# Reading a nanobody's interface with acylphosphatase

A tryptophan stands out on the helical face of this Bacteroidota acylphosphatase, among aliphatic side chains, acids and lysines. That face is the target site for the nanobody examined here. Every structure and outcome below is computed from a structural model, and none has been verified by measurement.

Target sequence: MVCYQIRVVGKVQGVFYRASTKTVADELGVKGWVKNELDGSVLIEAEGTKDKLIDLMAWCKKGPLHAKVDSIERTEVDLKHHNVFLIRH

Starting nanobody: QVQLVESGGALVQPGGSLRLSCAASGFIVRFAEMRWYRQAPGKEREWVAGIEAVTDDTKYEDSVKGRFTISRDDARNTVYLQMNSLKPEDTAVYYCAKVIYDNDKIESVYWGQGTQVTVSS

In silico complex, binder last:
Amino acid sequence: MVCYQIRVVGKVQGVFYRASTKTVADELGVKGWVKNELDGSVLIEAEGTKDKLIDLMAWCKKGPLHAKVDSIERTEVDLKHHNVFLIRH
Amino acid sequence: QVQLVESGGALVQPGGSLRLSCAASGFIVRFAEMRWYRQAPGKEREWVAGIEAVTDDTKYEDSVKGRFTISRDDARNTVYLQMNSLKPEDTAVYYCAKVIYDNDKIESVYWGQGTQVTVSS
Repeated sequence: MVCYQIRVVGKVQGVFYRASTKTVADELGVKGWVKNELDGSVLIEAEGTKDKLIDLMAWCKKGPLHAKVDSIERTEVDLKHHNVFLIRH
Repeated sequence: QVQLVESGGALVQPGGSLRLSCAASGFIVRFAEMRWYRQAPGKEREWVAGIEAVTDDTKYEDSVKGRFTISRDDARNTVYLQMNSLKPEDTAVYYCAKVIYDNDKIESVYWGQGTQVTVSS
């Protein structure tokens, strides 16, 4: 079990990025949250096995249909023991 | 747990066709880098074909280009290898693999048990 914070930079707000991320995270069994940041980026905190988080990040690099992802940056953080994956506002 | 189960291997005549299947469990194939490898007797395991996570971008080893097609069925969580115009040199055990990349390097590989393909007169 590891926990990553993933910052997604690009045209990623207003394109259903958060909703799509929750759908994918739920399918993968990854817990945590996703939110829009004031600078236009999307921030994800994702907790699960390393394999599942790598699978999630493969999707994050592409995003939903109308997203344009310029880059992602991950940082490992302490485990939070998340039980669900939530959209934050 | 990650499990990969190959099937469809058989004895066929040269010029024949086979479709190999790789049923996956414990992960979603759409989000994974999936590959086929093969190993002939007395030789090292070699890469044959790959399909990228999320996209349908495919890559092939030169000797199989135009003859083999890798594909993915997301609804069945299954990867296929369609093999046409088979030659005796295609005789091998074929393995399905999930490849884990981290920092643009292979971190680990999950292997199936393999399925035997024999091309002989």

Residues are numbered sequentially along each chain, without an antibody numbering scheme. The nanobody's CDR1 and CDR2 loops meet at the tryptophan, target W59, while CDR3 lies along target K50, D51, I54 and D55 and reaches R74. Each round mutates the working design, meaning the best variant so far, and is judged against it.

## CDR1 and the target's helices

Round 1. Is F27Y a neutral change as far as binding goes?

Prediction: No, it is expected to be detrimental. Binder F27 only grazes target D55, and tyrosine adds just a hydroxyl, yet the variant cannot be placed reliably on the target. So slight a contact does not explain the loss. F27 stays.

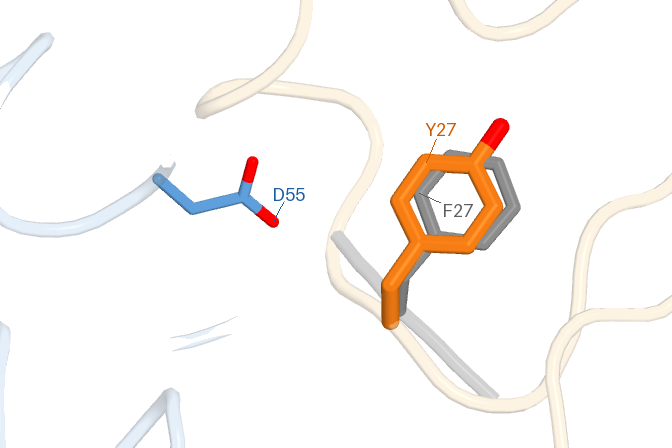
F27Y beside target D55, with the old side chain in gray, the new one in orange and the target's residue in blue. In every panel, a dashed line is a polar contact in that particular model; the text follows the consensus of the predictions, so the two can differ.

Round 2. Which word fits the F31R variant's binding: stronger or weaker?

Prediction: Weaker, as modelled. Binder F31 rests against target V24, L28, D55 and W59, a largely hydrophobic patch. Arginine could in principle pair with D55, but no dependable pose emerges. A flexible, charged side chain is probably a poor substitute for the ring, and F31 is kept.

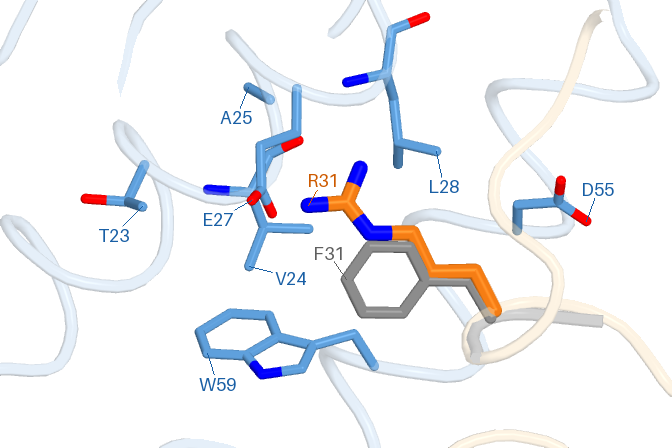
F31R laid onto the earlier design's pose, among target V24, E27, L28, D55 and W59.

Round 3. Does F31V cost anything in binding to the target?

Prediction: Yes, computed binding falls. Valine is hydrophobic but probably too short to span target V24, L28, D55 and W59 as phenylalanine does. Its pose is uncertain, though the result suggests that size and shape matter here too. The mutation is dropped.

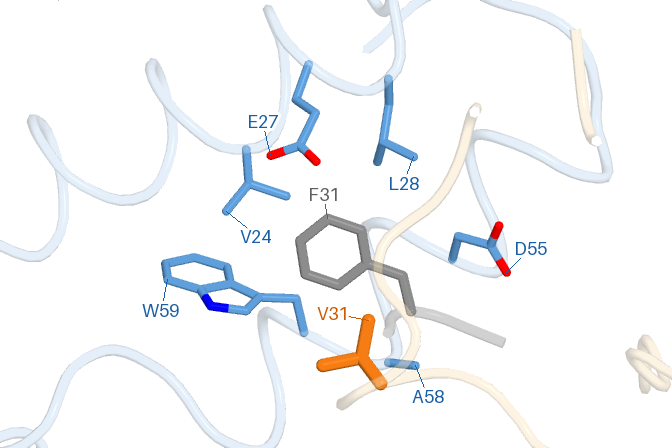
F31V with target V24, E27, L28, D55, A58 and W59.

## CDR3 around target D51

Round 4. Do S108W and Y110K together leave the target bound more firmly than the working design does?

Prediction: No, less firmly in the model. Binder S108 has no lasting contact, whereas Y110 lies against target D51 and hydrogen-bonds to it. The variant has no trustworthy pose to show whether lysine pairs with that acid. Either the lost tyrosine or the bulky tryptophan could be responsible, and neither mutation is kept.

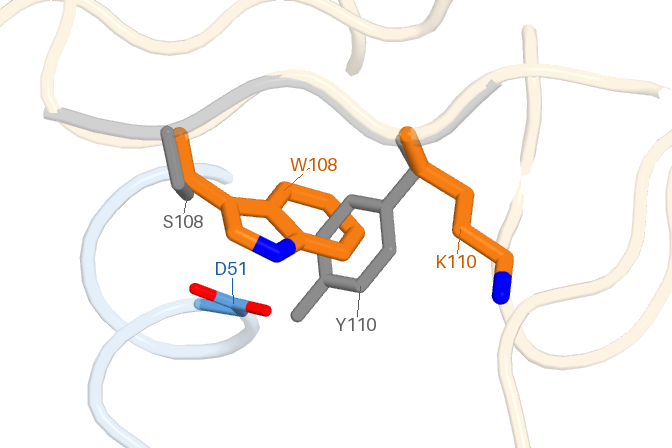
Y110K and S108W laid onto the earlier design's pose, with target D51.

Round 5. Does the I100F variant gain or lose affinity for the target?

Prediction: It loses predicted affinity. Binder I100 fits against target D51 and I54 on a helix. With phenylalanine the binding arrangement becomes uncertain, perhaps because a broad, rigid ring suits this spot less well than a compact aliphatic chain. The starting sequence remains the working design.

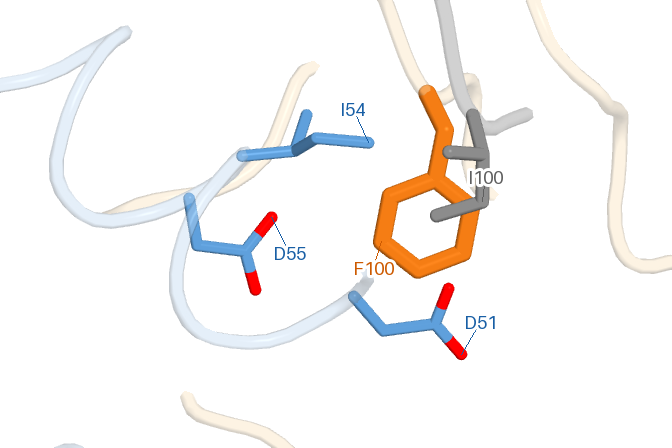
I100F beside target D51, I54 and D55.

## The W59 patch and the CDR3 contacts

Round 6. Does F31Y reduce binding to the target?

Prediction: No, it greatly increases predicted binding. Binder Y31 preserves the ring's contacts with target V24, L28, D55 and W59 and adds a hydrogen bond to target E27. The hydroxyl probably accounts for the gain, since it reaches an acid at the patch's edge without giving up any packing. Y31 enters the working design.

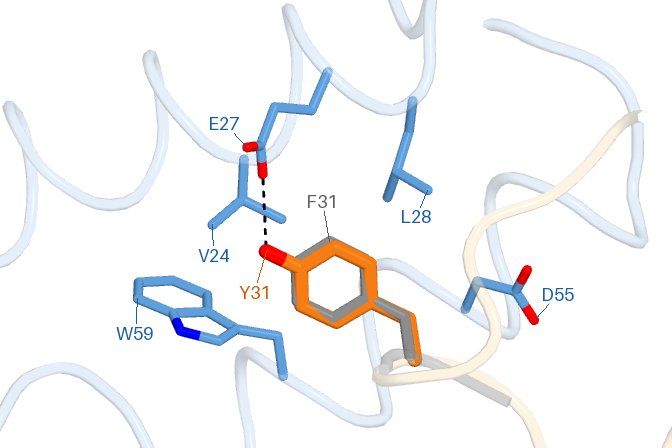
F31Y among target V24, E27, L28, D55 and W59.

Round 7. Is the combination of N103H and Y110T neutral for binding?

Prediction: No, it is computed to be highly detrimental. Binder N103 only brushes target R74, while Y110 supplies packing and a hydrogen bond at target D51. The variant has no reliable pose, but threonine is probably too short to do the same job. This echoes round 4, although neither round isolates position 110. Both mutations are discarded.

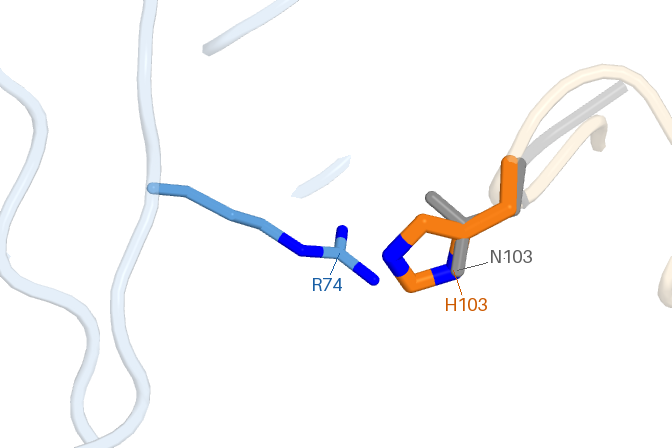
N103H near target R74.

Round 8. With D56G and I100L together, is binding stronger or weaker?

Prediction: Stronger, according to the model. Binder position 56, in CDR2, makes no consistent contact before or after. At position 100, isoleucine touches target D51 and I54, whereas leucine here rests on I54. Leucine's branching may fit better, or glycine may relax CDR2, but the contacts do not settle which mutation helps. Both are carried forward.

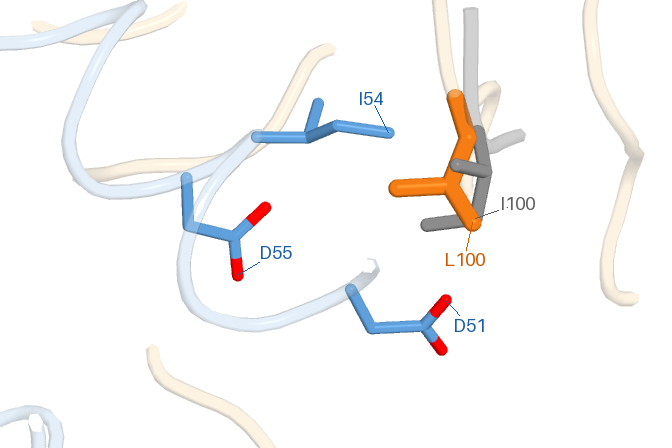
I100L beside target D51, I54 and D55.

Round 9. Does Y31R come at any cost in binding?

Prediction: Yes, a large loss is expected. The mutation removes both the ring that covers target V24, L28, D55 and W59 and the hydroxyl that bonds to E27. As in round 2, arginine yields no convincing pose, so the nearby acids apparently cannot compensate for lost aromatic packing. Y31 stays.

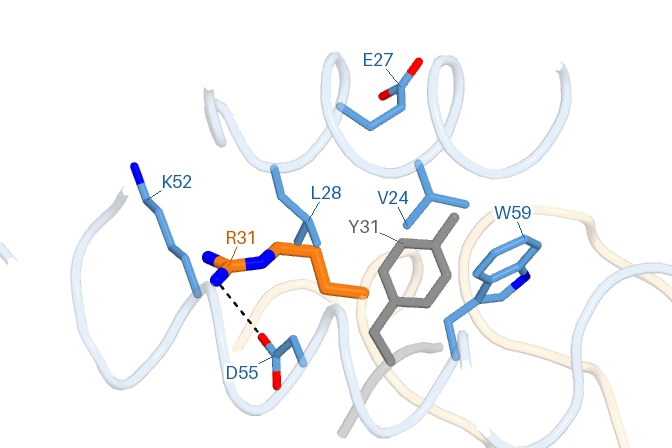
Y31R with target V24, E27, L28, K52, D55 and W59.

Round 10. Would you expect D102W to hold the target more firmly than the working design does?

Prediction: No, the modelled hold is less firm. Binder D102 forms salt bridges with target K50 and R74 and leans on I54. Tryptophan lies against target Y4, K50, I54 and M57 but forfeits the bridges. Charge pairing seems to be worth more here than added hydrophobic surface, and D102 is retained.

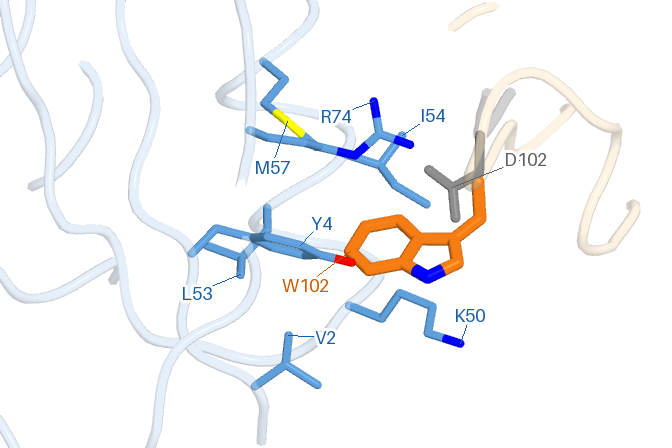
D102W among target Y4, K50, I54, M57 and R74.

Round 11. Does the Y31F variant gain affinity or lose it?

Prediction: It loses computed affinity. Phenylalanine still contacts target V24, L28, D55 and W59, but it cannot hydrogen-bond to E27. This reversal of round 6 supports the inference that the hydroxyl itself is valuable. The working design keeps Y31.

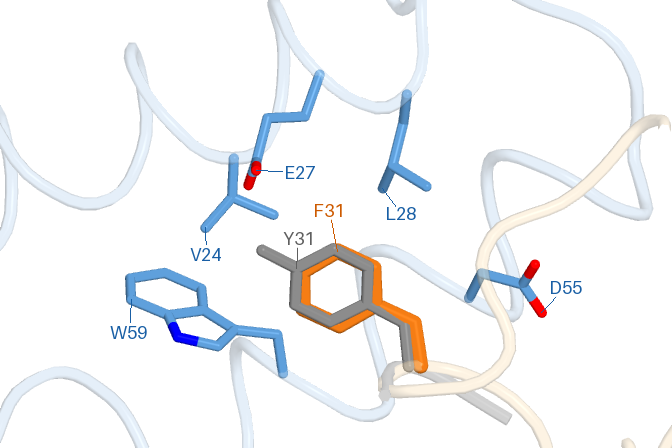
Y31F among target V24, E27, L28, D55 and W59.

## CDR2 beside target K62

Round 12. Does T55S reduce binding to the target?

Prediction: No, predicted binding holds about level. Binder T55 sits against target K62, which the smaller serine only skims. Threonine's extra methyl group therefore appears to contribute little. With no clear gain, T55 remains.

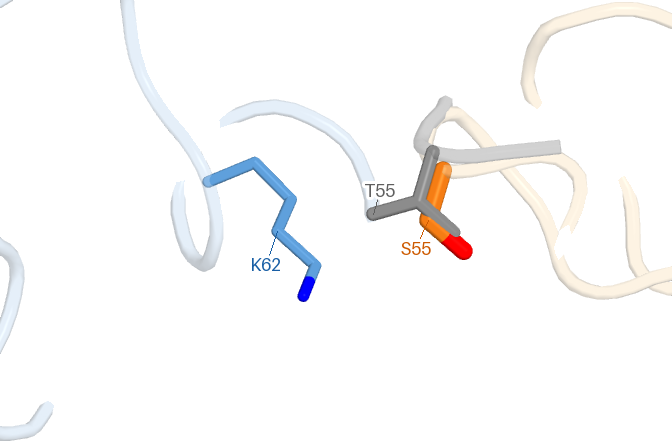
T55S beside target K62.

## The loops along the helix bearing target I54 and W59

Round 13. Is Y101V a neutral change for binding?

Prediction: No, it is modelled as beneficial. Tyrosine and valine at binder position 101 both make only glancing contact with target I54, so the contacts leave the gain unexplained. A smaller, beta-branched residue might favor the bound shape of CDR3. V101 joins the working design.

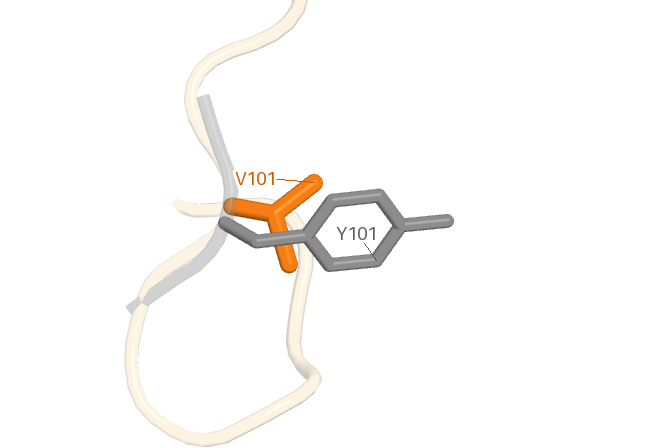
Y101V, with no target residue close enough to be drawn.

Round 14. Which describes the L100Y variant's binding: stronger or weaker?

Prediction: Weaker, as computed. In the current working design, binder L100 contacts target D51 and I54. Tyrosine instead meets target I54, M57, A58 and K61, and the nanobody shifts. Binder Y31 gains packing against target E27, binder E52 forms a salt bridge with target K62, and the backbone of binder V101 hydrogen-bonds to target K61.

In exchange, binder Y31 leaves target D55, and binder D102 loses its bridge to target K50 and its contact with I54. The larger ring seems to force a pose whose new contacts do not repay the lost ones. L100 stays.

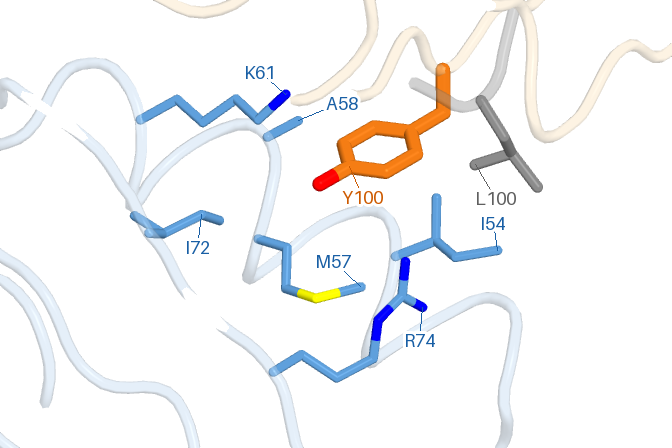
L100Y with the old binder laid onto the new pose, showing target I54, M57, A58, K61, I72 and R74.

Round 15. Do V54G and L100I together cost anything in binding?

Prediction: Yes, predicted binding drops sharply. Binder V54, in CDR2, nestles against target W59 and K62, and glycine keeps neither contact. Isoleucine at binder position 100 touches target D51 and I54, as leucine does. The missing valine side chain is a plausible cause, but L100I also undoes part of round 8, so the effects cannot be separated. Neither mutation is adopted.

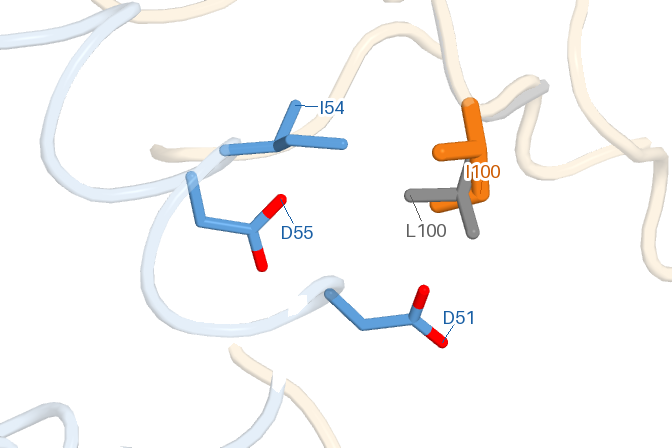
L100I beside target D51, I54 and D55.

Round 16. Does L100R leave the target more firmly bound than the working design does?

Prediction: No, far less firmly in the model. Arginine retains leucine's contacts with target D51 and I54 and even adds a salt bridge to D51, so the contacts alone do not explain the loss. Confining a long, charged side chain and stripping away its water may cost more than the bridge returns. L100 is kept.

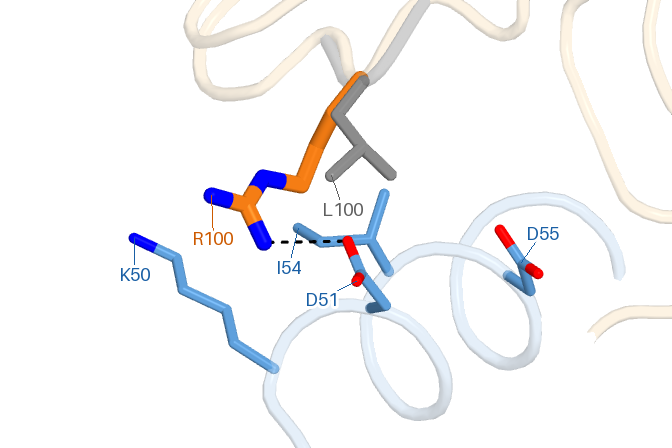
L100R with target K50, D51, I54 and D55.

Round 17. Does a variant carrying Y31F and N103G gain or lose affinity?

Prediction: It is expected to lose affinity. Binder F31 preserves the ring's packing but lacks the hydrogen bond to target E27, and G103 gives up a faint contact with target R74. Y31F alone is detrimental in round 11, so it probably contributes here, while the effect of N103G is unknown. Both are set aside.

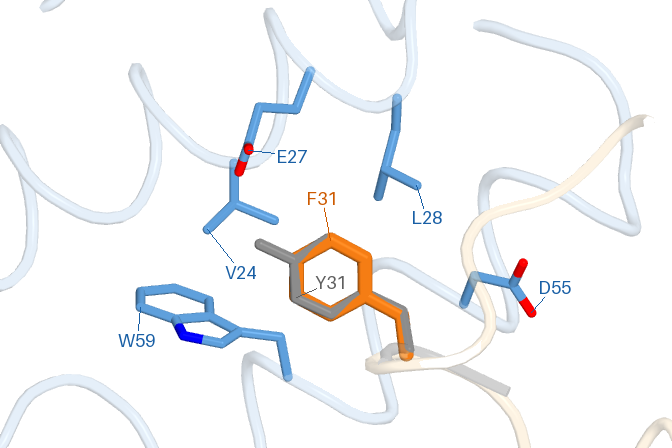
Y31F with target V24, E27, L28, D55 and W59.

## The whole interface

The best design overall is the working design from round 13, which carries F31Y, D56G, I100L and Y101V. It is predicted to bind far better than the starting nanobody, and its interface is modelled with confidence.

Final nanobody: QVQLVESGGALVQPGGSLRLSCAASGFIVRYAEMRWYRQAPGKEREWVAGIEAVTGDTKYEDSVKGRFTISRDDARNTVYLQMNSLKPEDTAVYYCAKVLVDNDKIESVYWGQGTQVTVSS

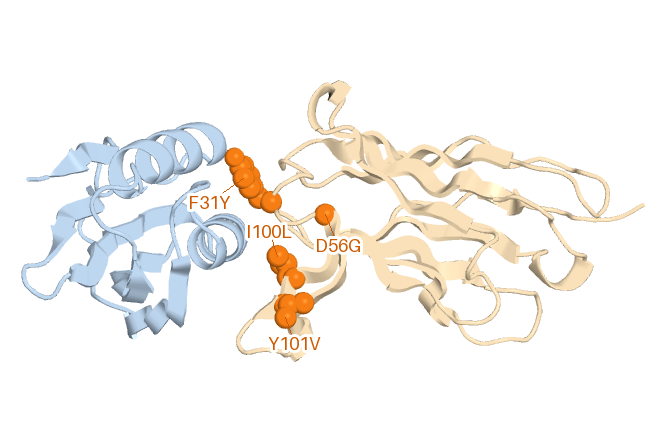
The final complex, with the target in pale blue, the binder in pale orange and the side chains that differ from the start as orange spheres.

The predictions favor tyrosine at binder position 31, where a ring covers the patch around target W59 and a hydroxyl reaches target E27. Beside target I54, they favor a compact aliphatic residue at binder position 100, with leucine in the best design. At binder position 102, they prefer an acid that bridges target K50 and R74. Valine is favored over tyrosine at binder position 101 for reasons the contacts do not show, and binder G56 is supported only in combination with L100.

Paired mutations suggest keeping the binder's hydrophobic V54 against target W59 and K62, and its hydrogen-bonding Y110 against target D51. Binder I28 rests on target E27, and binder K98 and E107 form salt bridges with target D55 and K50 respectively, though no round tests these positions.

On the binder, the predictions argue against removing the ring or hydroxyl at 31, placing an aromatic residue at 100, or trading the acid at 102 for hydrophobic bulk. They also disfavor arginine at 31 or 100, even though target acids lie close to both.